# Tracing a minibinder's interface with a Hymenobacter DUF5071 protein

The surface covered by this binder, on a DUF5071 domain-containing protein from Hymenobacter, was built from several helices and their connecting loops. It mixed exposed isoleucines and a tyrosine with asparagines and many acidic side chains. The 63-residue binder had three helices and initially met this surface mainly through the second helix and the loop before it.

Target sequence: MRTLTHLLESIEHSFTAEQERKALQLFDALSEAQIEELTSTQYVKSWQAGLVMRHLPVSRLVPYAAPLLVHLQDLNWPAAPYVADVLVAMGAPIVPALRRVFATDPNDGIWIINLIYNVIQRWEAPLARLLEAELIGYVRYAAPEGESIAALEALQRLLPTEEHRQLYDFLREAYEHNAALLGELREAFDCE

Starting binder sequence: SFEEFLEAFLELLEDYREQMKKARYDGMRKSTRRVYRRRLARLAEEFGIELEDALEYFRHIRF

Modelled complex:
Amino acid sequence: MRTLTHLLESIEHSFTAEQERKALQLFDALSEAQIEELTSTQYVKSWQAGLVMRHLPVSRLVPYAAPLLVHLQDLNWPAAPYVADVLVAMGAPIVPALRRVFATDPNDGIWIINLIYNVIQRWEAPLARLLEAELIGYVRYAAPEGESIAALEALQRLLPTEEHRQLYDFLREAYEHNAALLGELREAFDCE
Amino acid sequence: SFEEFLEAFLELLEDYREQMKKARYDGMRKSTRRVYRRRLARLAEEFGIELEDALEYFRHIRF
Repeated sequence: MRTLTHLLESIEHSFTAEQERKALQLFDALSEAQIEELTSTQYVKSWQAGLVMRHLPVSRLVPYAAPLLVHLQDLNWPAAPYVADVLVAMGAPIVPALRRVFATDPNDGIWIINLIYNVIQRWEAPLARLLEAELIGYVRYAAPEGESIAALEALQRLLPTEEHRQLYDFLREAYEHNAALLGELREAFDCE
Repeated sequence: SFEEFLEAFLELLEDYREQMKKARYDGMRKSTRRVYRRRLARLAEEFGIELEDALEYFRHIRF
């Protein structure tokens, strides 16, 4: 049996849509061990791995939600945009893994920003509401890298206006000595 | 030095423009903008430059 790396390298940027589709069909027969390997962080820099993961039935990838979330630590990683699409399609099954990431202390602000905008904000409100407590926690953290502003933005459609306003006022006060973050906060919300 | 800052800053802006060209939905554009604003702030802090001054210098650039 050929290695997963060898199989992935057979997919080329120059493929037509039809060539790509046929190449992707070869991955329908991957074993569960190969799926575990495919979803590992070993392949974050493989755009081919990303393409294959987006092709496979979401149900086969659900057990590997935690390593897939790690793929969004840097959206410049070739696999990351594809994995974002996969995570959105998974929906509710990834919520426990997301909660664990949000509970980790210290938190990677860029990773959290990417998860909010590329996964949570792409969900319908009932699904996104499952992360409401975690998002509120990030606003209360008043993080210095902008993840609290992203969390507050995600909460706008989830919370009553007055509760959202109270969280906004909290961040404005917490950032009173940081002109850049105050500017970002105003840009996100004060435009009407 | 300030020259080193300008070189790194221009590379960062080029990366930003490339990522914005690849963005497929509003969330991707928003995350890219916020992440690269953070990368600029980190770079400015590393070189001892106020972020507001750096942004003023390049305000004709979409950020």

All structures and binding outcomes here were computed, and none was measured. Each variant was made from the running best, initially the starting binder, and compared with it.

## 1. R37N+R38H+E52S

Binder Arg37 lay against target Glu184 and formed a salt bridge with Glu187, while Arg38 rested on target Glu145 and hydrogen-bonded to its backbone. Binder Glu52 had no lasting contact.

The variant's interface was predicted to bind about as well, and the starting binder stayed. Asn37 and His38 still touched their target glutamates, but the salt bridge and hydrogen bond disappeared, and Ser52 remained unengaged. Those bonds were apparently dispensable in this combination.

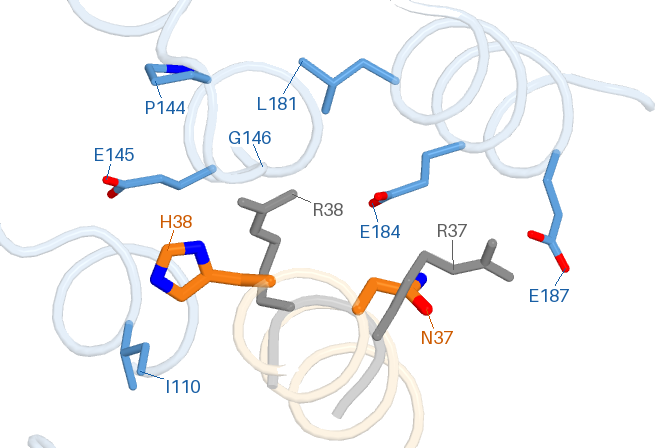
R38H and R37N near target Glu145, Glu184 and Glu187, with old side chains gray, new ones orange and target residues blue. Only one of the repeated predictions is pictured each time, with dashes for its possible hydrogen bonds; some don't hold up in repeat predictions, and the text doesn't count them.

## 2. S31L

Binder Ser31, in the second helix, sat against target Tyr117 and hydrogen-bonded to Asn118.

The complex bearing S31L was predicted to be far looser, and the replacement was dropped. The binder could not be placed reliably. Leucine is bulkier and has no hydroxyl, so crowding and a lost hydrogen bond were both plausible causes.

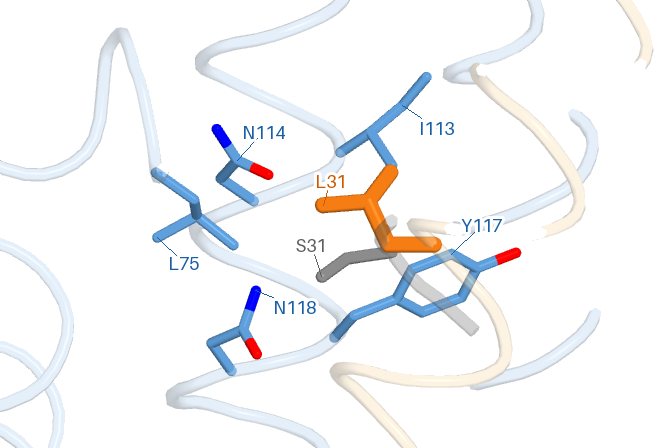
S31L beside target Asn114, Tyr117 and Asn118.

## 3. R24F

Binder Arg24, in the loop before the second helix, formed a salt bridge with target Asp85 but also lay near the like charges of Arg54 and Arg122.

R24F was expected to leave the binder less able to bind, and was set aside. Phe24 found no stable partner. The salt bridge was probably worth more than any relief from repulsion.

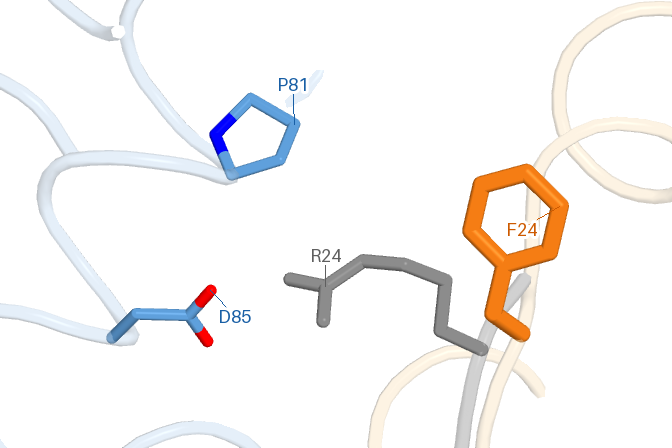
R24F with target Pro81 and Asp85.

## 4. K30P

Binder Lys30, early in the second helix, leaned on target Tyr117 and paired with Glu153.

For K30P, the interface was predicted to bind far worse, so lysine stayed. No trustworthy arrangement of the complex emerged. Proline removed the positive charge and, lacking a backbone amide hydrogen, may also have disturbed the helix.

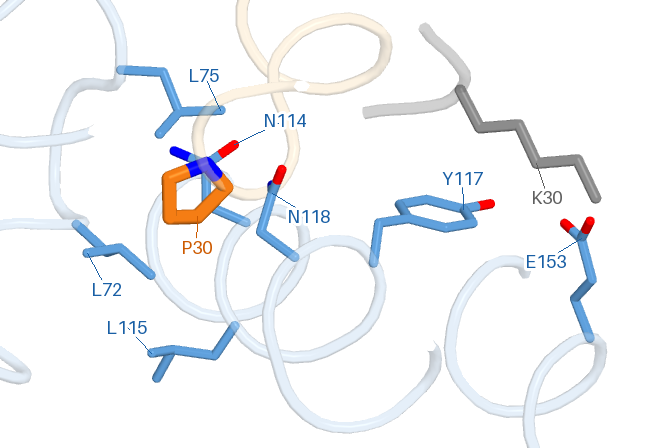
K30P laid onto the earlier design's pose, near target Tyr117, Asn118 and Glu153.

## 5. D15A+A41M+L51Q+A54L

These replacements spanned all three binder helices: Asp15 in the first, Ala41 in the second, and Leu51 and Ala54 in the third. None of these residues had a persistent target contact.

The complex was predicted to be tighter, and this variant became the running best. Met41 grazed target Pro144, Leu181 and Glu184, Gln51 met Asn178, and Leu54 brushed Ala180, while Ala15 stayed clear. The binder's unchanged Leu55 and Phe58 now reached target Ala179 and Ala180, respectively. Recruiting the third helix probably helped, although no single replacement could be credited.

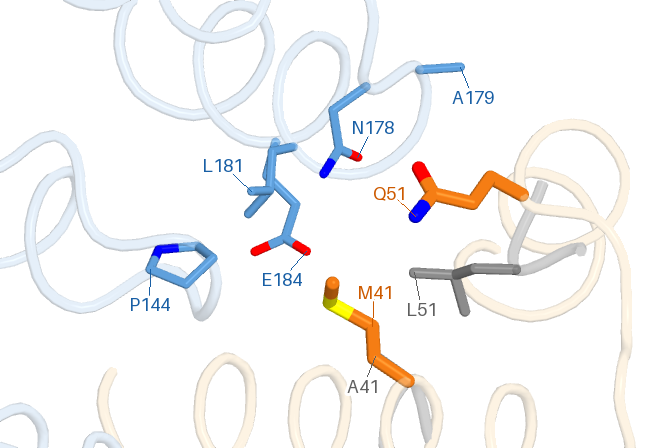
L51Q and A41M near target Pro144, Asn178, Leu181 and Glu184, with the old binder laid onto the new pose.

## 6. F58M

Binder Phe58, in the third helix, rested against target Ala180 and Glu184.

F58M was predicted to leave the binder about as able to bind, and was not adopted. Met58 made no consistent contact, while binder Arg33 and Arg37 gained salt bridges to target Glu187 and Glu184, respectively. These may have offset the lost packing.

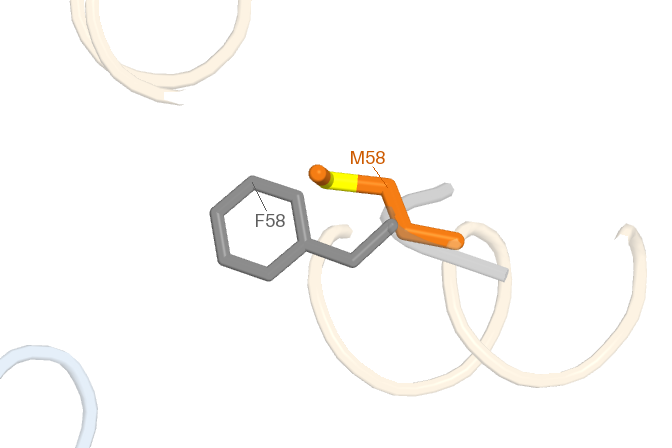
F58M with the old binder laid onto the new pose and no target residue close enough to be drawn.

## 7. R38T

In the running best, binder Arg38 lay along target Glu145 without a salt bridge.

The R38T interface was predicted to bind better, and the replacement was carried forward. Thr38 touched both Glu145 and Ile110 of the target. Nearby, binder Arg34 reached target Gly146, Arg37 paired with Glu184, and Arg39 met Ile110. A short, branched side chain with a methyl group probably suited the isoleucine and let the helix settle more closely.

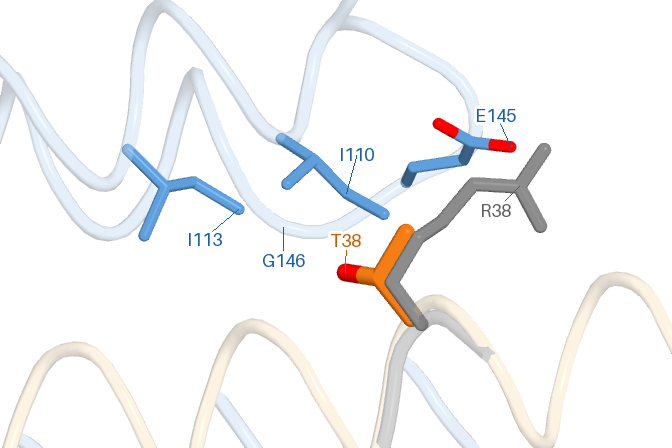
R38T among target Ile110, Ile113, Glu145 and Gly146.

## 8. Y25T+T38R+R42K+R62S

Binder Tyr25, in the loop, lay against and hydrogen-bonded to target Asn118 and Arg122. Thr38 touched target Ile110 and Glu145, as did Arg42, which formed salt bridges with Asp108 and Glu145. Near the binder's end, Arg62 paired with target Glu187.

The complex was predicted to be far looser, and the variant was discarded. Thr25 only skimmed target Asn118, and Lys42 and Ser62 lost contact. Arg38 paired with target Glu184 but left Ile110. The cost likely reflected losses at several sites, which could not be separated.

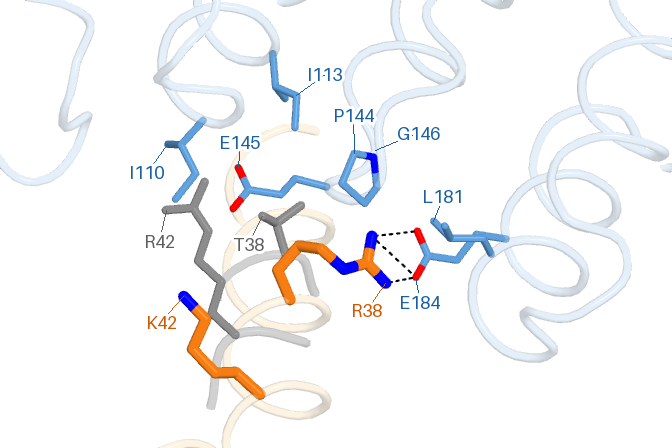
T38R and R42K near target Ile110, Glu145 and Glu184.

## 9. R33M+R39Y+F58M

In the binder's second helix, Arg33 had no regular partner, while Arg39 paired with target Asp74 and touched Ile110. Binder Phe58 still rested on target Ala180 and Glu184.

This variant was expected to leave the binder better able to bind, and became the running best. Met33 brushed target Glu187, Tyr39 lay against Ile110, and Met58 kept the phenylalanine's partners. Binder Gln51 gained a hydrogen bond to the backbone of target Ala180, where Leu54 also settled. Better nonpolar packing may have outweighed the lost salt bridge. F58M alone had made little difference earlier, but each replacement's share here remained unknown.

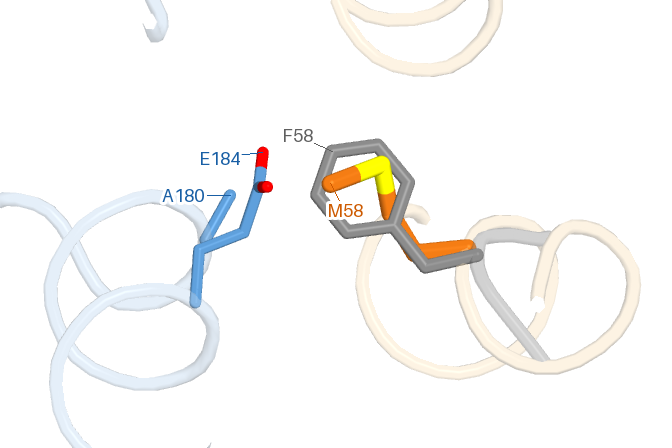
F58M against target Ala180 and Glu184.

## 10. K22M+R24N+Q51R

Binder Lys22, in the first helix, had no sustained contact. Arg24 paired with target Asp85 and hydrogen-bonded to the backbone of Pro81, while Gln51 bonded to the backbone of Ala179 and Ala180.

The interface was predicted to bind far worse, and the variant was dropped. Met22 reached target His13 and Trp47, but Asn24 disengaged and Arg51 merely grazed Ala180. Losing polar anchors at separate ends of the site probably outweighed the new contacts.

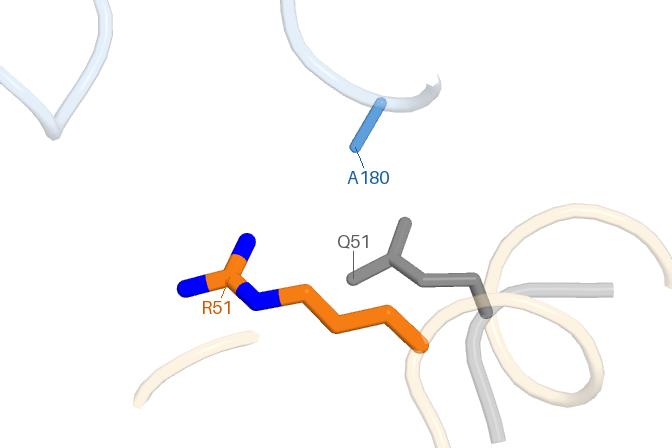
Q51R near target Ala180, with the old binder laid onto the new pose.

## 11. Y25W+R37Q+L54M

Binder Tyr25 hydrogen-bonded to target Asn118 and Arg122, Arg37 formed salt bridges with Glu184 and Glu187, and Leu54 rested on Ala180.

The complex was predicted to be far looser, so none of these replacements was kept. The binder's placement was too uncertain to read contacts from. Tryptophan lacks tyrosine's hydroxyl and glutamine lacks arginine's charge, but the cause remained unresolved.

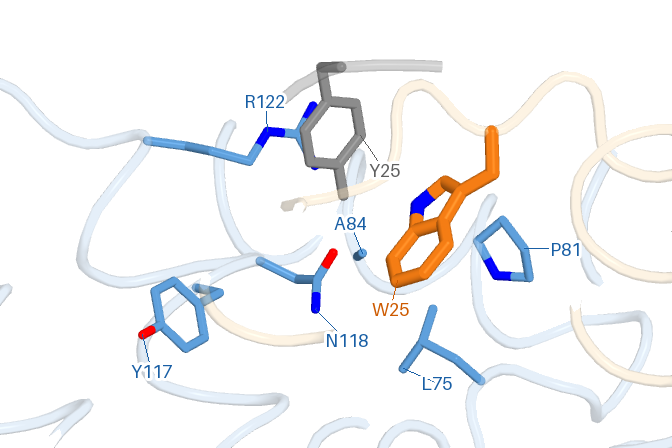
Y25W laid onto the earlier design's pose, near target Pro81, Asn118 and Arg122.

## 12. M28Y

Binder Met28, near the start of the second helix, made only glancing contact with target Leu75, Pro81 and Asn118.

M28Y was expected to leave the binder about as able to bind, and methionine stayed. Tyr28 settled against target Leu75 and binder Lys22 gained a hydrogen bond to Asn76, but binder Gln19 lost its bond to the Leu75 backbone. The gains and loss may have cancelled.

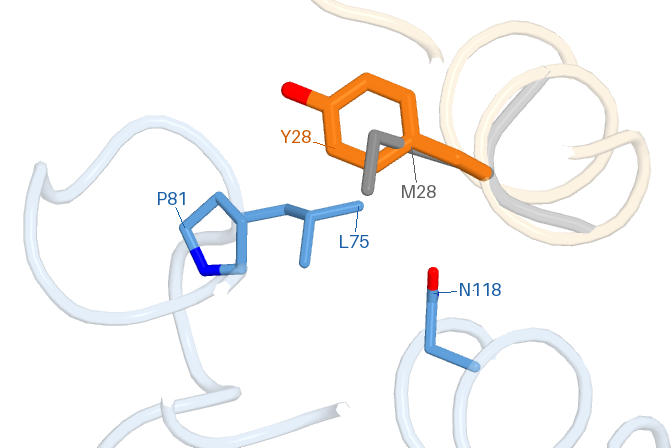
M28Y with target Leu75, Pro81 and Asn118.

## 13. R37V

Binder Arg37 extended from the second helix along target Glu184, forming salt bridges with it and Glu187.

For R37V, the interface was predicted to bind far worse, and arginine was retained. Val37 made no lasting contact, and binder Thr38 and Arg42 lost their holds on target Ile110 and Asp108, respectively. Charge was probably only part of the explanation, since Asn37 had been tolerated in the first variant while still touching Glu184. Valine lost that contact too, and is poorly suited to helices.

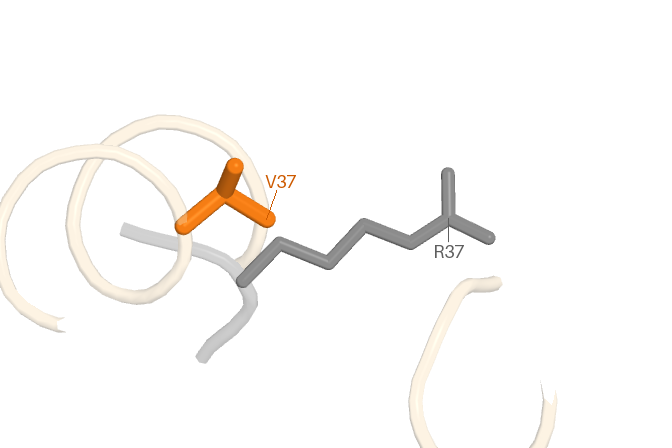
R37V with the old binder laid onto the new pose and no target residue near enough to be drawn.

## 14. Q51E

Binder Gln51, in the third helix, touched target Ala179 and hydrogen-bonded to the backbone there and at Ala180.

The complex bearing Q51E was predicted to be about as tight, and the running best stood. Glu51 kept its hold on target Ala179 but not the bond to Ala180, which binder Leu55 now touched. Glutamate's similar length and ability to accept hydrogen bonds probably made it an adequate substitute.

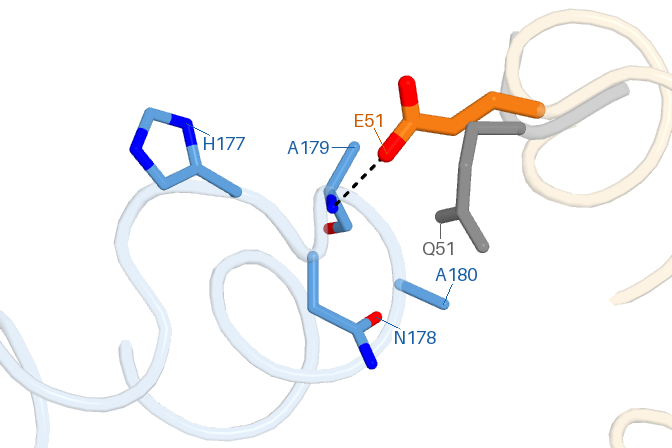
Q51E beside target Asn178, Ala179 and Ala180.

## 15. R37K+L55V+Y57H

Binder Arg37 paired with target Glu184 and Glu187. In the third helix, Leu55 touched target Ala179 and Tyr57 had no stable partner.

The variant was expected to leave the binder less able to bind, and was set aside. Lys37 kept the salt bridges, Val55 touched target Ala179 and Ala180, and His57 stayed unengaged. The contacts did not explain the decline.

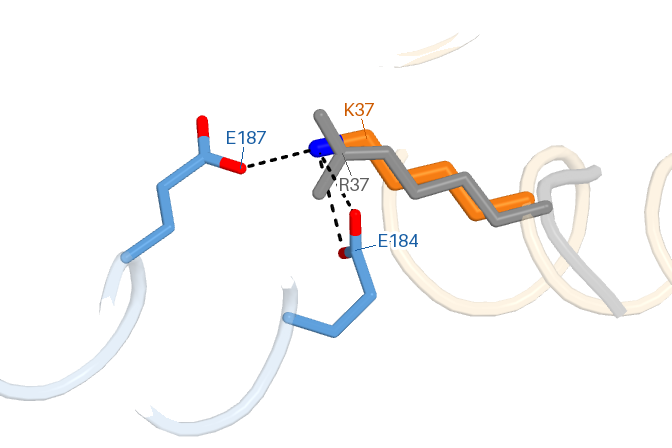
R37K facing target Glu184 and Glu187.

## 16. Y25T+M33K+M41I+Q51E

Binder Tyr25 hydrogen-bonded to target Asn118 and Arg122, Met33 brushed Glu187, Met41 rested on Ala180 and Leu181, and Gln51 held the backbone of Ala179 and Ala180.

The interface was predicted to bind worse, and the variant was not kept. Lys33 gained a salt bridge to target Glu187 and Glu51 held Ala179, but Thr25 and Ile41 made only faint contacts. Binder Arg24 also lost target Asp85, as it had in the earlier variant containing Y25T. Since Q51E alone had changed little, a loosened loop or poorer packing at position 41 seemed the likelier cause.

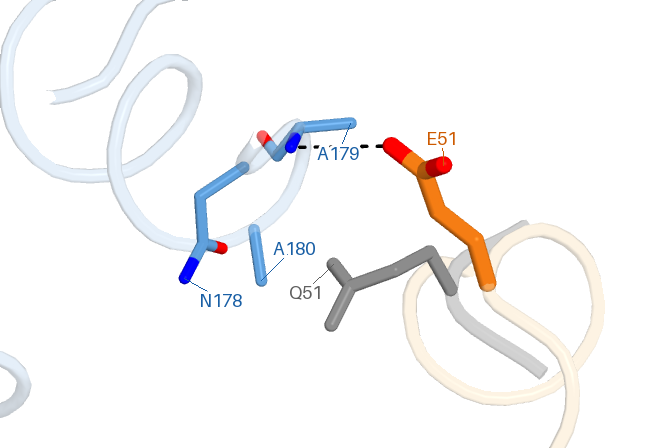
Q51E near target Asn178, Ala179 and Ala180.

## 17. G27P+K30Y+L54F

Binder Gly27, at the start of the second helix, skimmed target Tyr117 and Asn118. Lys30 lay against target Tyr117 and paired with Glu153, and Leu54 rested on Ala180.

The complex was predicted to be far looser, and the variant was discarded. No dependable binding arrangement was found. Lost charge at position 30 was a suspect shared with K30P, although proline's rigidity or phenylalanine's bulk could also have mattered.

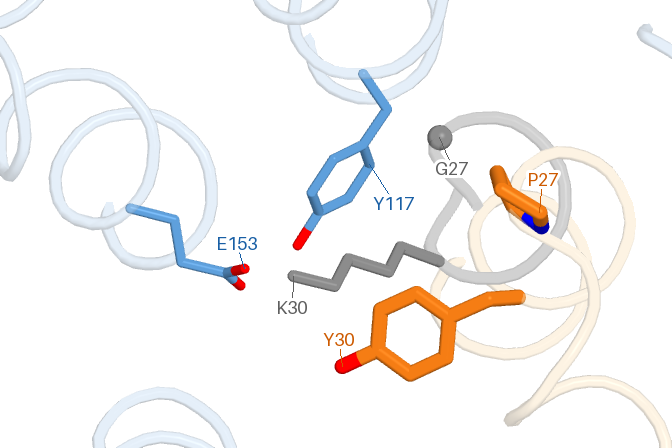
K30Y and G27P near target Tyr117 and Glu153.

## What this target wants from a binder

The best design came from variant 9 and carried D15A+R33M+R38T+R39Y+A41M+L51Q+A54L+F58M. It was predicted to bind far better than the starting binder, with a confidently modelled interface.

Final binder sequence: SFEEFLEAFLELLEAYREQMKKARYDGMRKSTMRVYRTYLMRLAEEFGIEQEDLLEYMRHIRF

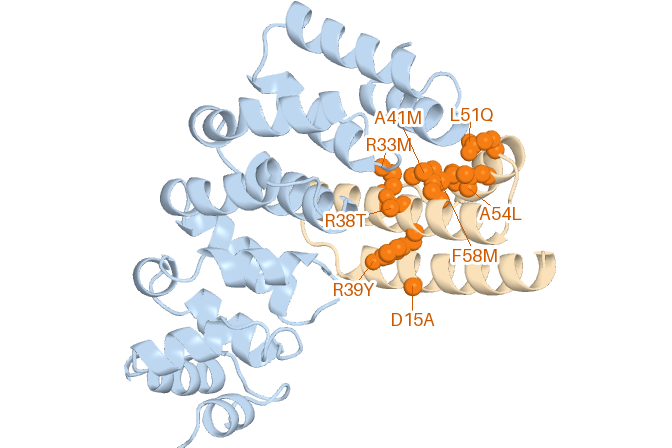
The final complex, with the target pale blue, the binder pale orange and side chains that differ from the start shown as orange spheres.

In the binder's loop, the predictions favored arginine at position 24 for target Asp85 and tyrosine at 25 for Asn118 and Arg122, although position 25 was never changed alone. Along the second helix, they favored lysine at 30 for target Glu153, a small hydrogen-bonding serine at 31 for Asn118, and arginine at 37 for Glu184 and Glu187. Binder Arg34 and Arg42 supplied further salt bridges but were not tested individually.

Around target Ile110 and Ile113, the models favored a compact threonine at binder position 38, flanked by Val35 and Tyr39. The best design also covered target Ala179, Ala180 and Leu181 with nonpolar side chains at binder positions 41, 54, 55 and 58, while glutamine or glutamate at 51 hydrogen-bonded to the target backbone.

The predictions argued against proline at binder position 30, leucine at 31, phenylalanine at 24 and valine at 37. They also gave no reason to add positive charge indiscriminately, since the best design had shed the arginines at 33, 38 and 39 despite the acidic surface it faced.